# Editing an antibody Fv against a bacterial STAS domain

An isoleucine, the first of an adjacent pair near the end of a helix, is the landmark of this site on a bacterial STAS domain-containing protein. Glycines flank the pair, a lysine sits a turn earlier, and a neighbouring helix adds more hydrophobic surface. All structures and binding outcomes here are computational estimates, and none has been measured.

Target sequence: MITAKFENMGTYGIISVEGEVNILNNNEFKSIFNEAFNAGQYKIVVNFSKTTYIDSSAISVIISARNTIVSKNGVITFCNLPVTIEKVFGIIGFKGVVNFFKTIEEAVAFIESK

Starting Fv: VH: EVQLVESGGGLVQPGGSLRLSCAASGFTDVLLLIHWVRQAPGKGLEWVAYINDNIGVTYYADSVKGRFTISADTSKNTAYLQMNSLRAEDTAVYYCARAVLFYDPDGGEFPYILYWGQGTLVTVSS VL: DIQMTQSPSSLSASVGDRVTITCRASQSISNDVAWYQQKPGKAPKLLIYSATRLQSGVPSRFSGSRSGTDFTLTISSLQPEDFATYYCQQNDDVILTFGQGTKVEIK

Numbering is sequential along each chain. Antibody residues are labelled heavy or light, and unlabelled residues belong to the target.

At the start, heavy F110, heavy P111, light N91 and light V94 surround that isoleucine, I91. Heavy CDR2 hydrogen-bonds to the I92 backbone, while light D32 and light D92 form salt bridges with K87. Each step edits the current lead, initially this Fv, and is compared with it.

## Step 1: heavy N54->Y, Y103->W and D106->L

Heavy N54 in CDR2 rests against I63 and makes a backbone hydrogen bond with N67. In CDR3, heavy Y103 meets Y53 and heavy D106 grazes T84. Predicted binding is reduced, and the edits are dropped.

Heavy Y54 keeps the old contacts and heavy L106 stays marginal, but heavy W103 only brushes Y53. Heavy N52 also loses its bond to I92, so the added bulk may unsettle CDR2.

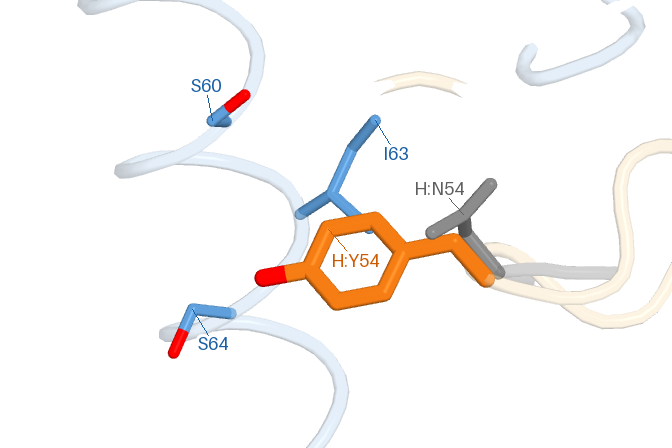
Heavy N54->Y beside target S60, I63 and S64, with the old side chain gray, the new one orange and target residues blue. Here and below, any dashes link polar atoms that lie close in one sampled model; the discussion ignores those that don't recur across predictions.

## Step 2: heavy I55->V and F110->D

Heavy I55 in CDR2 nestles among I63, G93, F94 and V97, while heavy F110 in CDR3 covers K87, V88 and I91. By the model, this variant is far less likely to bind, and it is set aside.

No reliable pose emerges. Putting a carboxylate where an aromatic ring covers hydrophobic surface is the likelier problem, even with K87 nearby.

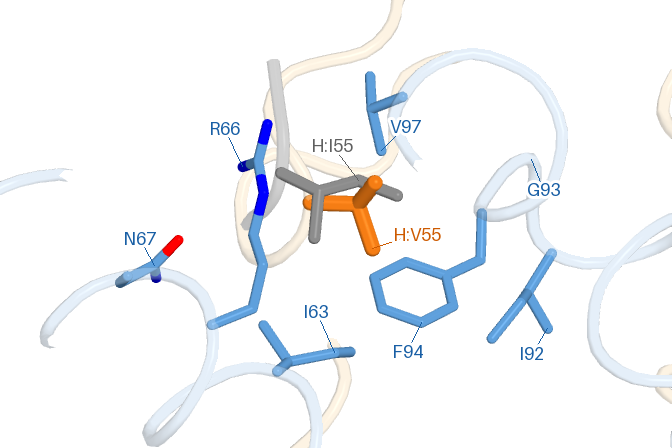
Heavy I55->V with target I63, R66, N67, I92, G93, F94 and V97.

## Step 3: heavy L33->V and Y59->R

Heavy L33 in CDR1 just reaches I92, and heavy Y59 in CDR2 skims G93 and G96. The pair is expected to reduce affinity sharply and is not kept.

The Fv cannot be placed with confidence. Such faint contacts do not explain the loss, though either residue might support the surrounding loops.

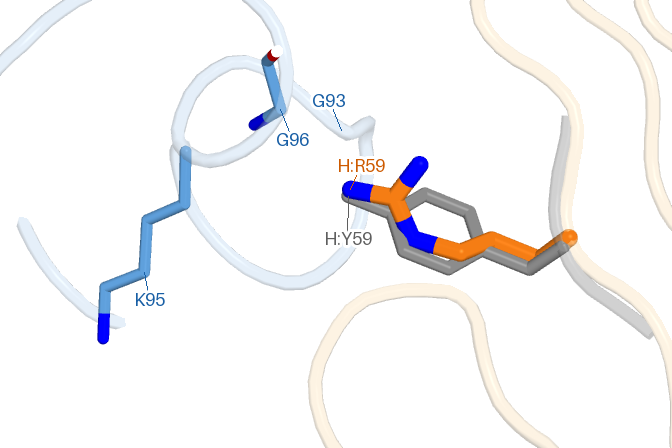
Heavy Y59->R, laid onto the earlier design's pose, near target G93, K95 and G96.

## Step 4: heavy L31->V and P111->A, light D92->N

Heavy L31 in CDR1 contacts I59, heavy P111 in CDR3 contacts I91, and light D92 in CDR3 pairs with K87. Predicted binding is greatly reduced, so the current lead stands.

Again the pose is uncertain. Trimming hydrophobic side chains while removing a salt bridge may be too much at once.

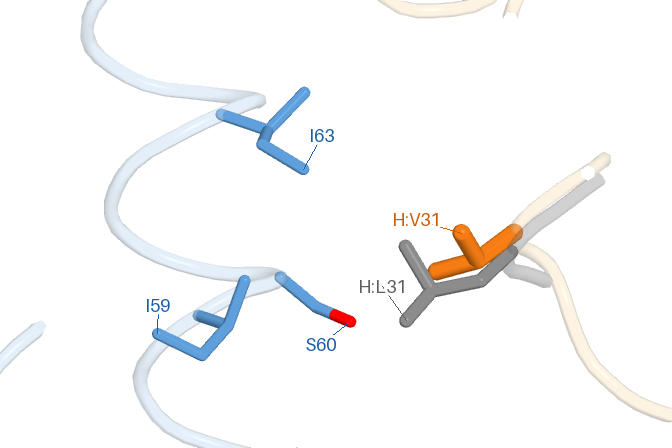
Heavy L31->V beside target I59, S60 and I63.

## Step 5: heavy D104->F and E109->D

In CDR3, heavy D104 lies at the edge of Y53, while heavy E109 touches D55 and hydrogen-bonds to the backbone of I54 and S56. Predicted binding is essentially unchanged, and neither edit is adopted.

Both new residues merely graze Y53. The glutamate's hydrogen bonds disappear without evident cost, suggesting that they contribute little.

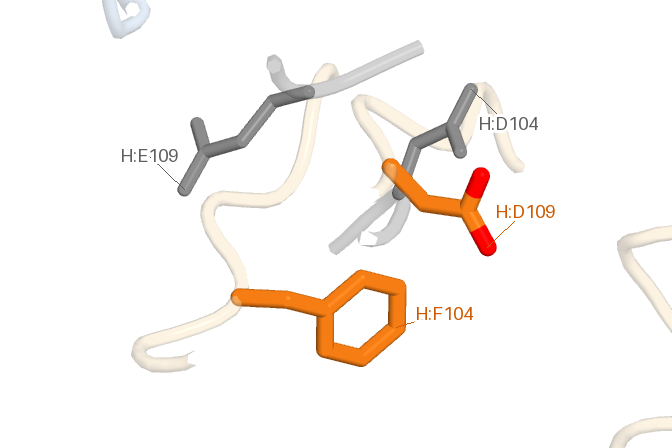
Heavy E109->D and D104->F, with the old binder laid onto the new pose and no target residue close enough to draw.

## Step 6: heavy L101->Q, light D93->F

Heavy L101 sits against S56, and light D93 brushes I91, each from its chain's CDR3. The model makes this variant much less likely to bind, and it is discarded.

There is no dependable pose to inspect. A polar group near the hydrophobic centre or a bulky ring on the light chain could each be responsible.

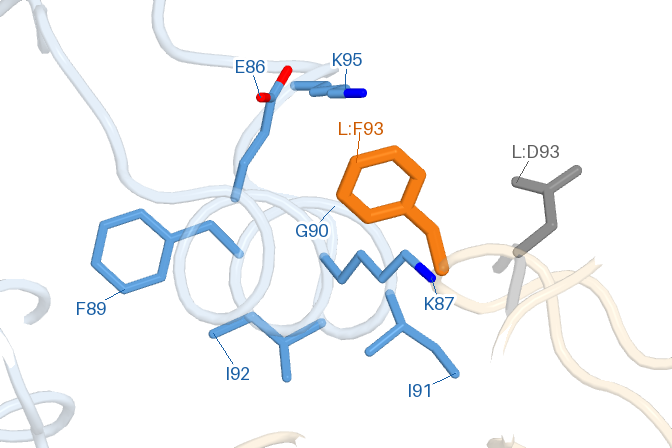
Light D93->F, laid onto the earlier design's pose, near target E86, K87, F89, G90, I91, I92 and K95.

## Step 7: heavy P111->A, light S30->D

Heavy P111 lies against I91, and light S30 in CDR1 is just within reach of K87. Predicted binding is improved, and this becomes the current lead.

Light D30 adds a salt bridge to K87, a plausible source of the gain. Heavy A111 makes no steady contact, but heavy CDR3 rearranges, bringing heavy L101 to V88 and heavy Y112 to I91. Evidently the alanine alone need not cause the loss seen in step 4.

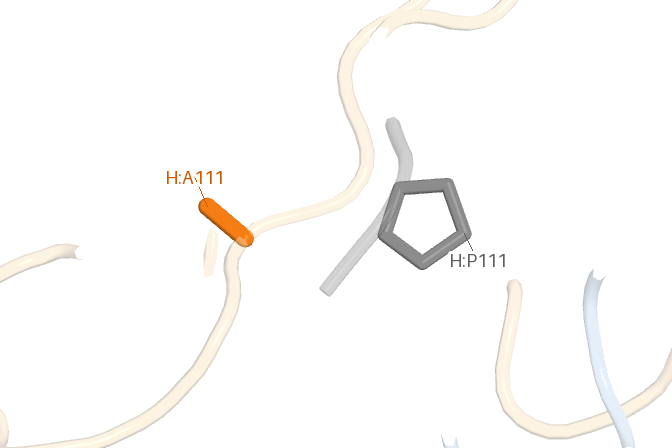
Heavy P111->A, with the old binder laid onto the new pose and no target residue near enough to show.

## Step 8: heavy A99->L and E109->L

Neither heavy A99 nor heavy E109, both in CDR3, holds a steady contact in the current lead. These edits are expected to enhance affinity, and both are carried forward.

Heavy L99 reaches I91 and I92, while heavy L109 takes over D55 and V88 from heavy F110. Heavy L33 also settles against I92. Fuller coverage of the isoleucine pair probably helps, though the two edits cannot be separated.

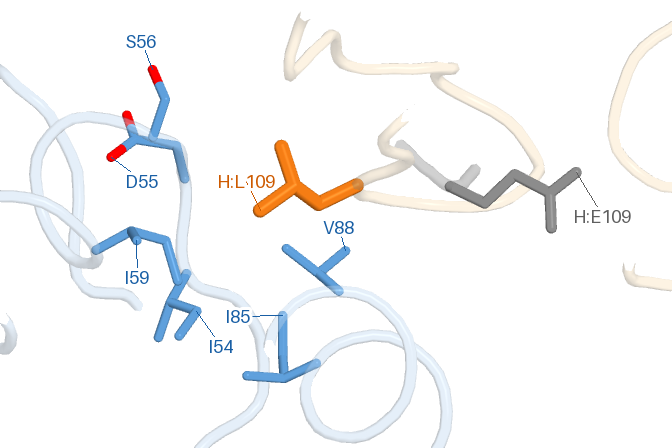
Heavy E109->L among target I54, D55, S56, I59, I85 and V88.

## Step 9: light I95->R and L96->V

In light CDR3, light I95 has no lasting target contact and light L96 skims I91. Expected affinity stays about the same, so the current lead remains.

The arginine finds no partner and the valine still only skims I91. Both positions appear peripheral.

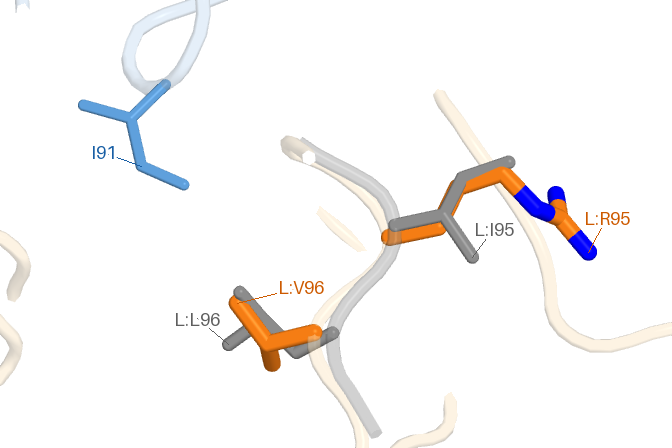
Light L96->V and I95->R with target I91.

## Step 10: heavy L33->I, Y103->K and G107->L

Heavy L33 contacts I92, heavy Y103 contacts Y53, and heavy G107 in CDR3 grazes T84. This variant is more likely to bind, by the model, and takes over as the current lead.

Each replacement keeps its predecessor's partner. Elsewhere, heavy Y50 gains hydrogen bonds to the backbone of I91 and G93, and light D93 meets G90, although heavy L99 lets go of I92. The gain may reflect a better seating of the whole Fv, with no single edit earning the credit.

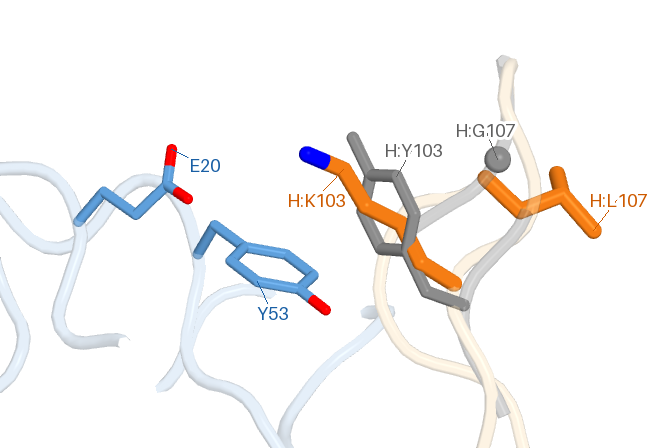
Heavy Y103->K and G107->L with target E20 and Y53.

## Step 11: heavy L31->I and I55->V

Heavy L31 now touches I63. Heavy I55 sits among I63, G93, F94 and V97, with a backbone hydrogen bond to R66. Predicted binding holds level, and the edits are not retained.

Heavy I31 adds I59, while heavy V55 gives up G93 and V97 but keeps the rest. Valine seems adequate here, which points toward heavy F110->D as the trouble in step 2.

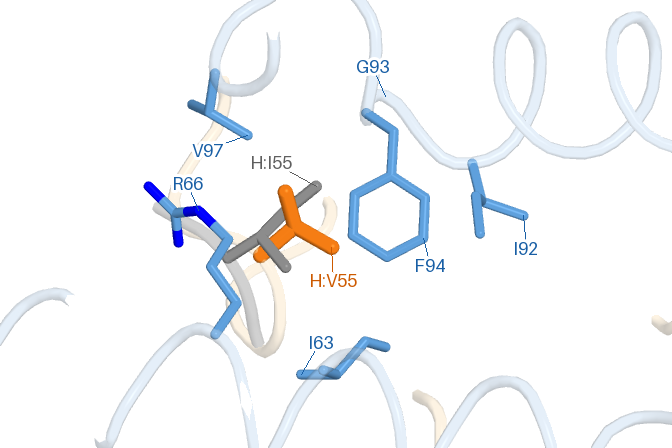
Heavy I55->V among target I63, R66, I92, G93, F94 and V97.

## Step 12: heavy I55->D, light N91->M and V94->G

Heavy I55 occupies the same hydrophobic patch. In light CDR3, light N91 brushes I91, and light V94 skims G90, I91 and G93. Affinity is expected to fall steeply, and the variant is dropped.

Heavy D55 retains only I63, and heavy Y50 loses its bonds to I91 and G93. Light M91 does reach I91, and light G94 makes a backbone bond with G90. The cost of placing a charge against nonpolar surface probably outweighs those additions.

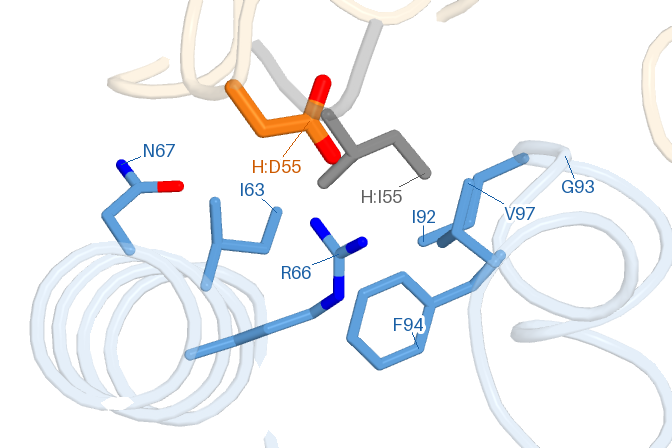
Heavy I55->D with target I63, R66, N67, I92, G93, F94 and V97.

## Step 13: heavy I33->S and N52->D, light N91->I

Heavy I33 leans on I92, heavy N52 in CDR2 hydrogen-bonds to that residue's backbone, and light N91 lightly touches I91. By the model, binding becomes less likely, so the current lead stays.

Heavy S33 loses contact, and heavy D52 loses the bond, plausibly because aspartate cannot donate to a carbonyl. Light I91 meets the target's I91, but heavy Y50 again loses its bonds to I91 and G93, as it did when light position 91 was last made hydrophobic.

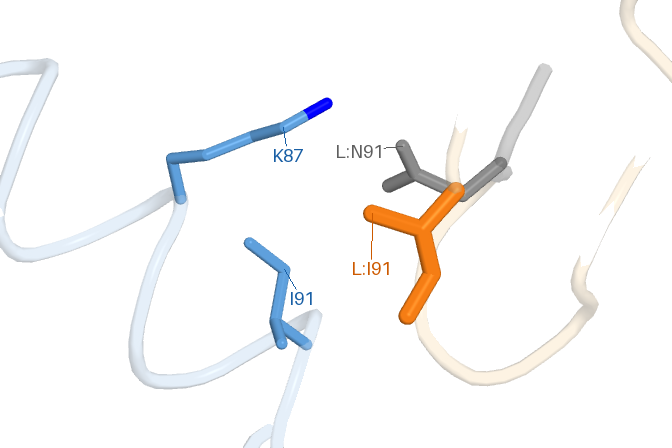
Light N91->I beside target K87 and I91.

## Step 14: heavy G108->P and L109->E

In CDR3, heavy G108 grazes Y53, while heavy L109 spreads across Y53, I54, D55, I59 and V88. Predicted binding barely moves, and the edits are left behind.

Heavy P108 remains marginal and heavy E109 shifts to T84. Heavy F110 moves onto D55, I59 and V88, apparently standing in for the leucine.

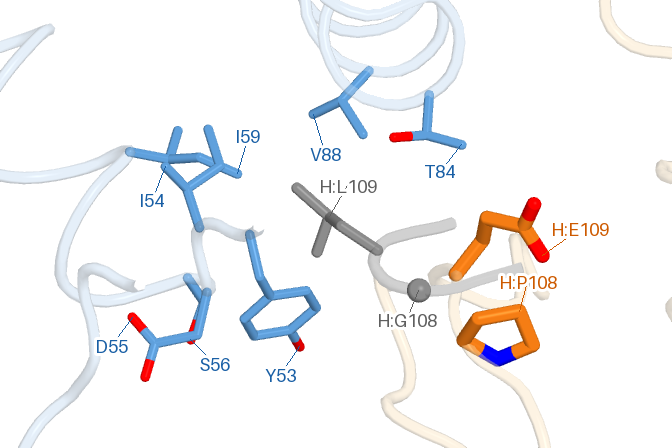
Heavy L109->E and G108->P with target Y53, I54, D55, S56, I59, T84 and V88.

## Step 15: heavy L101->Y, light D93->Y

Heavy L101 contacts S56, while light D93 now lies against G90 and forms a salt bridge with K95. The two tyrosines are expected to reduce affinity and are not kept.

Heavy Y101 moves to V88, and heavy L109 loses I54 and V88. Light Y93 touches K87 and G90 but cannot form the salt bridge. Crowding in heavy CDR3 or the lost charge pair could explain the decline.

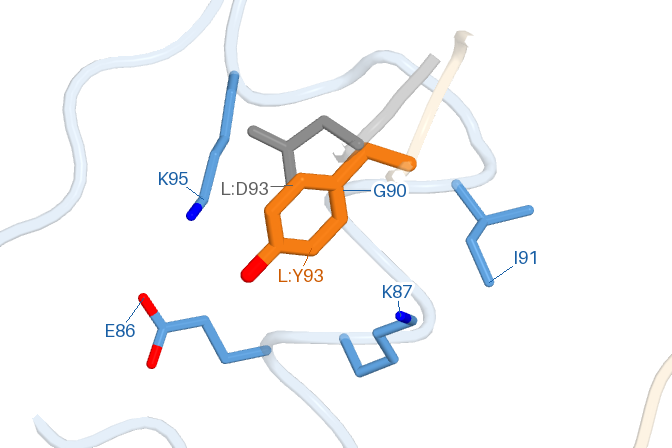
Light D93->Y near target E86, K87, G90, I91 and K95.

## Step 16: heavy A111->W, light D93->N

Heavy A111 now touches I91, and light D93 engages G90 and K95. The model finds this variant about as likely to bind, so the current lead is retained.

Heavy W111 covers T84, K87 and V88, and heavy F110 shifts to Y53, I54 and D55. Light N93 keeps only G90. Either the K95 salt bridge is dispensable or the new packing offsets its loss.

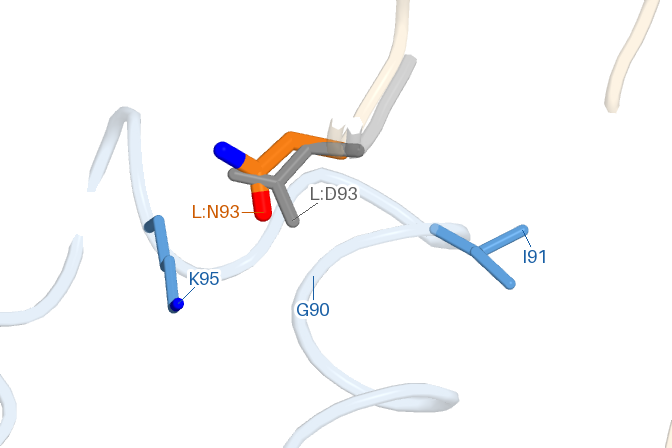
Light D93->N beside target G90, I91 and K95.

## Step 17: heavy L31->F and L107->E

Heavy L31 rests on I63, and heavy L107 skims T84. Predicted binding is effectively unchanged, and neither edit is adopted.

Heavy F31 spans S56, I59, S60 and I63, while heavy E107 has no steady contact. As in step 11, broader contact from heavy position 31 brings no evident benefit.

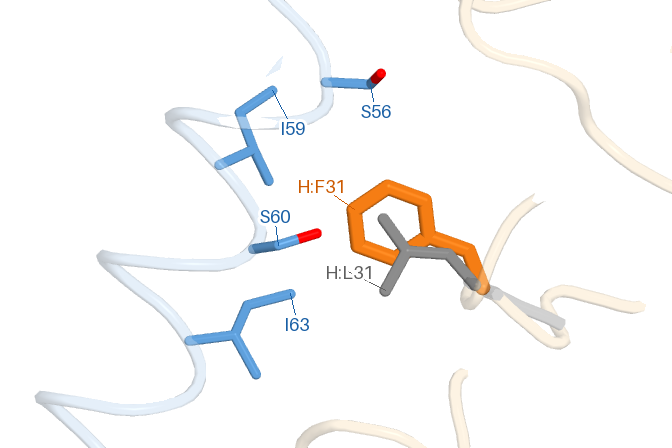
Heavy L31->F against target S56, I59, S60 and I63.

## The resulting design

The best design is the one from step 10. It carries heavy L33->I, A99->L, Y103->K, G107->L, E109->L and P111->A, plus light S30->D. Its modelled interface is confident, and its predicted binding is far better than the starting Fv's.

Final Fv: VH: EVQLVESGGGLVQPGGSLRLSCAASGFTDVLLIIHWVRQAPGKGLEWVAYINDNIGVTYYADSVKGRFTISADTSKNTAYLQMNSLRAEDTAVYYCARLVLFKDPDLGLFAYILYWGQGTLVTVSS VL: DIQMTQSPSSLSASVGDRVTITCRASQSIDNDVAWYQQKPGKAPKLLIYSATRLQSGVPSRFSGSRSGTDFTLTISSLQPEDFATYYCQQNDDVILTFGQGTKVEIK

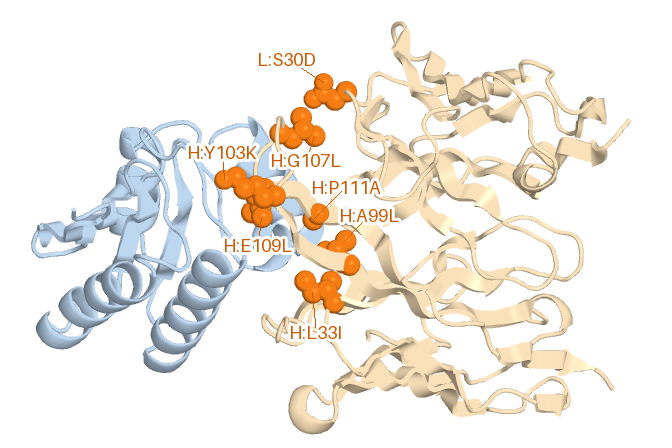
The whole final complex, with the target pale blue, the binder pale orange and side chains that differ from the start as orange spheres.

## What this target wants

The predictions favor aliphatic cover for I91 and I92, supplied by heavy L99, heavy A111 and heavy I33. They also favor hydrogen-bond donors, heavy Y50 and heavy N52, facing the backbone from I91 to G93. The patch around I63 and F94 suits isoleucine or valine at heavy position 55. V88 and I59 appear to want a hydrophobic partner from heavy CDR3, whether heavy L109 or heavy F110.

At the rim, the predictions favor acidic side chains near K87, as with light D30 and light D32. The salt bridge from light D93 to K95 looks less essential. Heavy position 31 accepts leucine, isoleucine or phenylalanine.

Because edits came in groups, the warnings are inferences. The predictions disfavor aspartate at heavy positions 52, 55 and 110, smaller side chains at heavy 33, replacement of heavy L101, aromatic rings at light 93 and hydrophobic replacements at light 91. Extra contact is not enough in itself, particularly when it comes with the loss of hydrogen bonds to the target's backbone.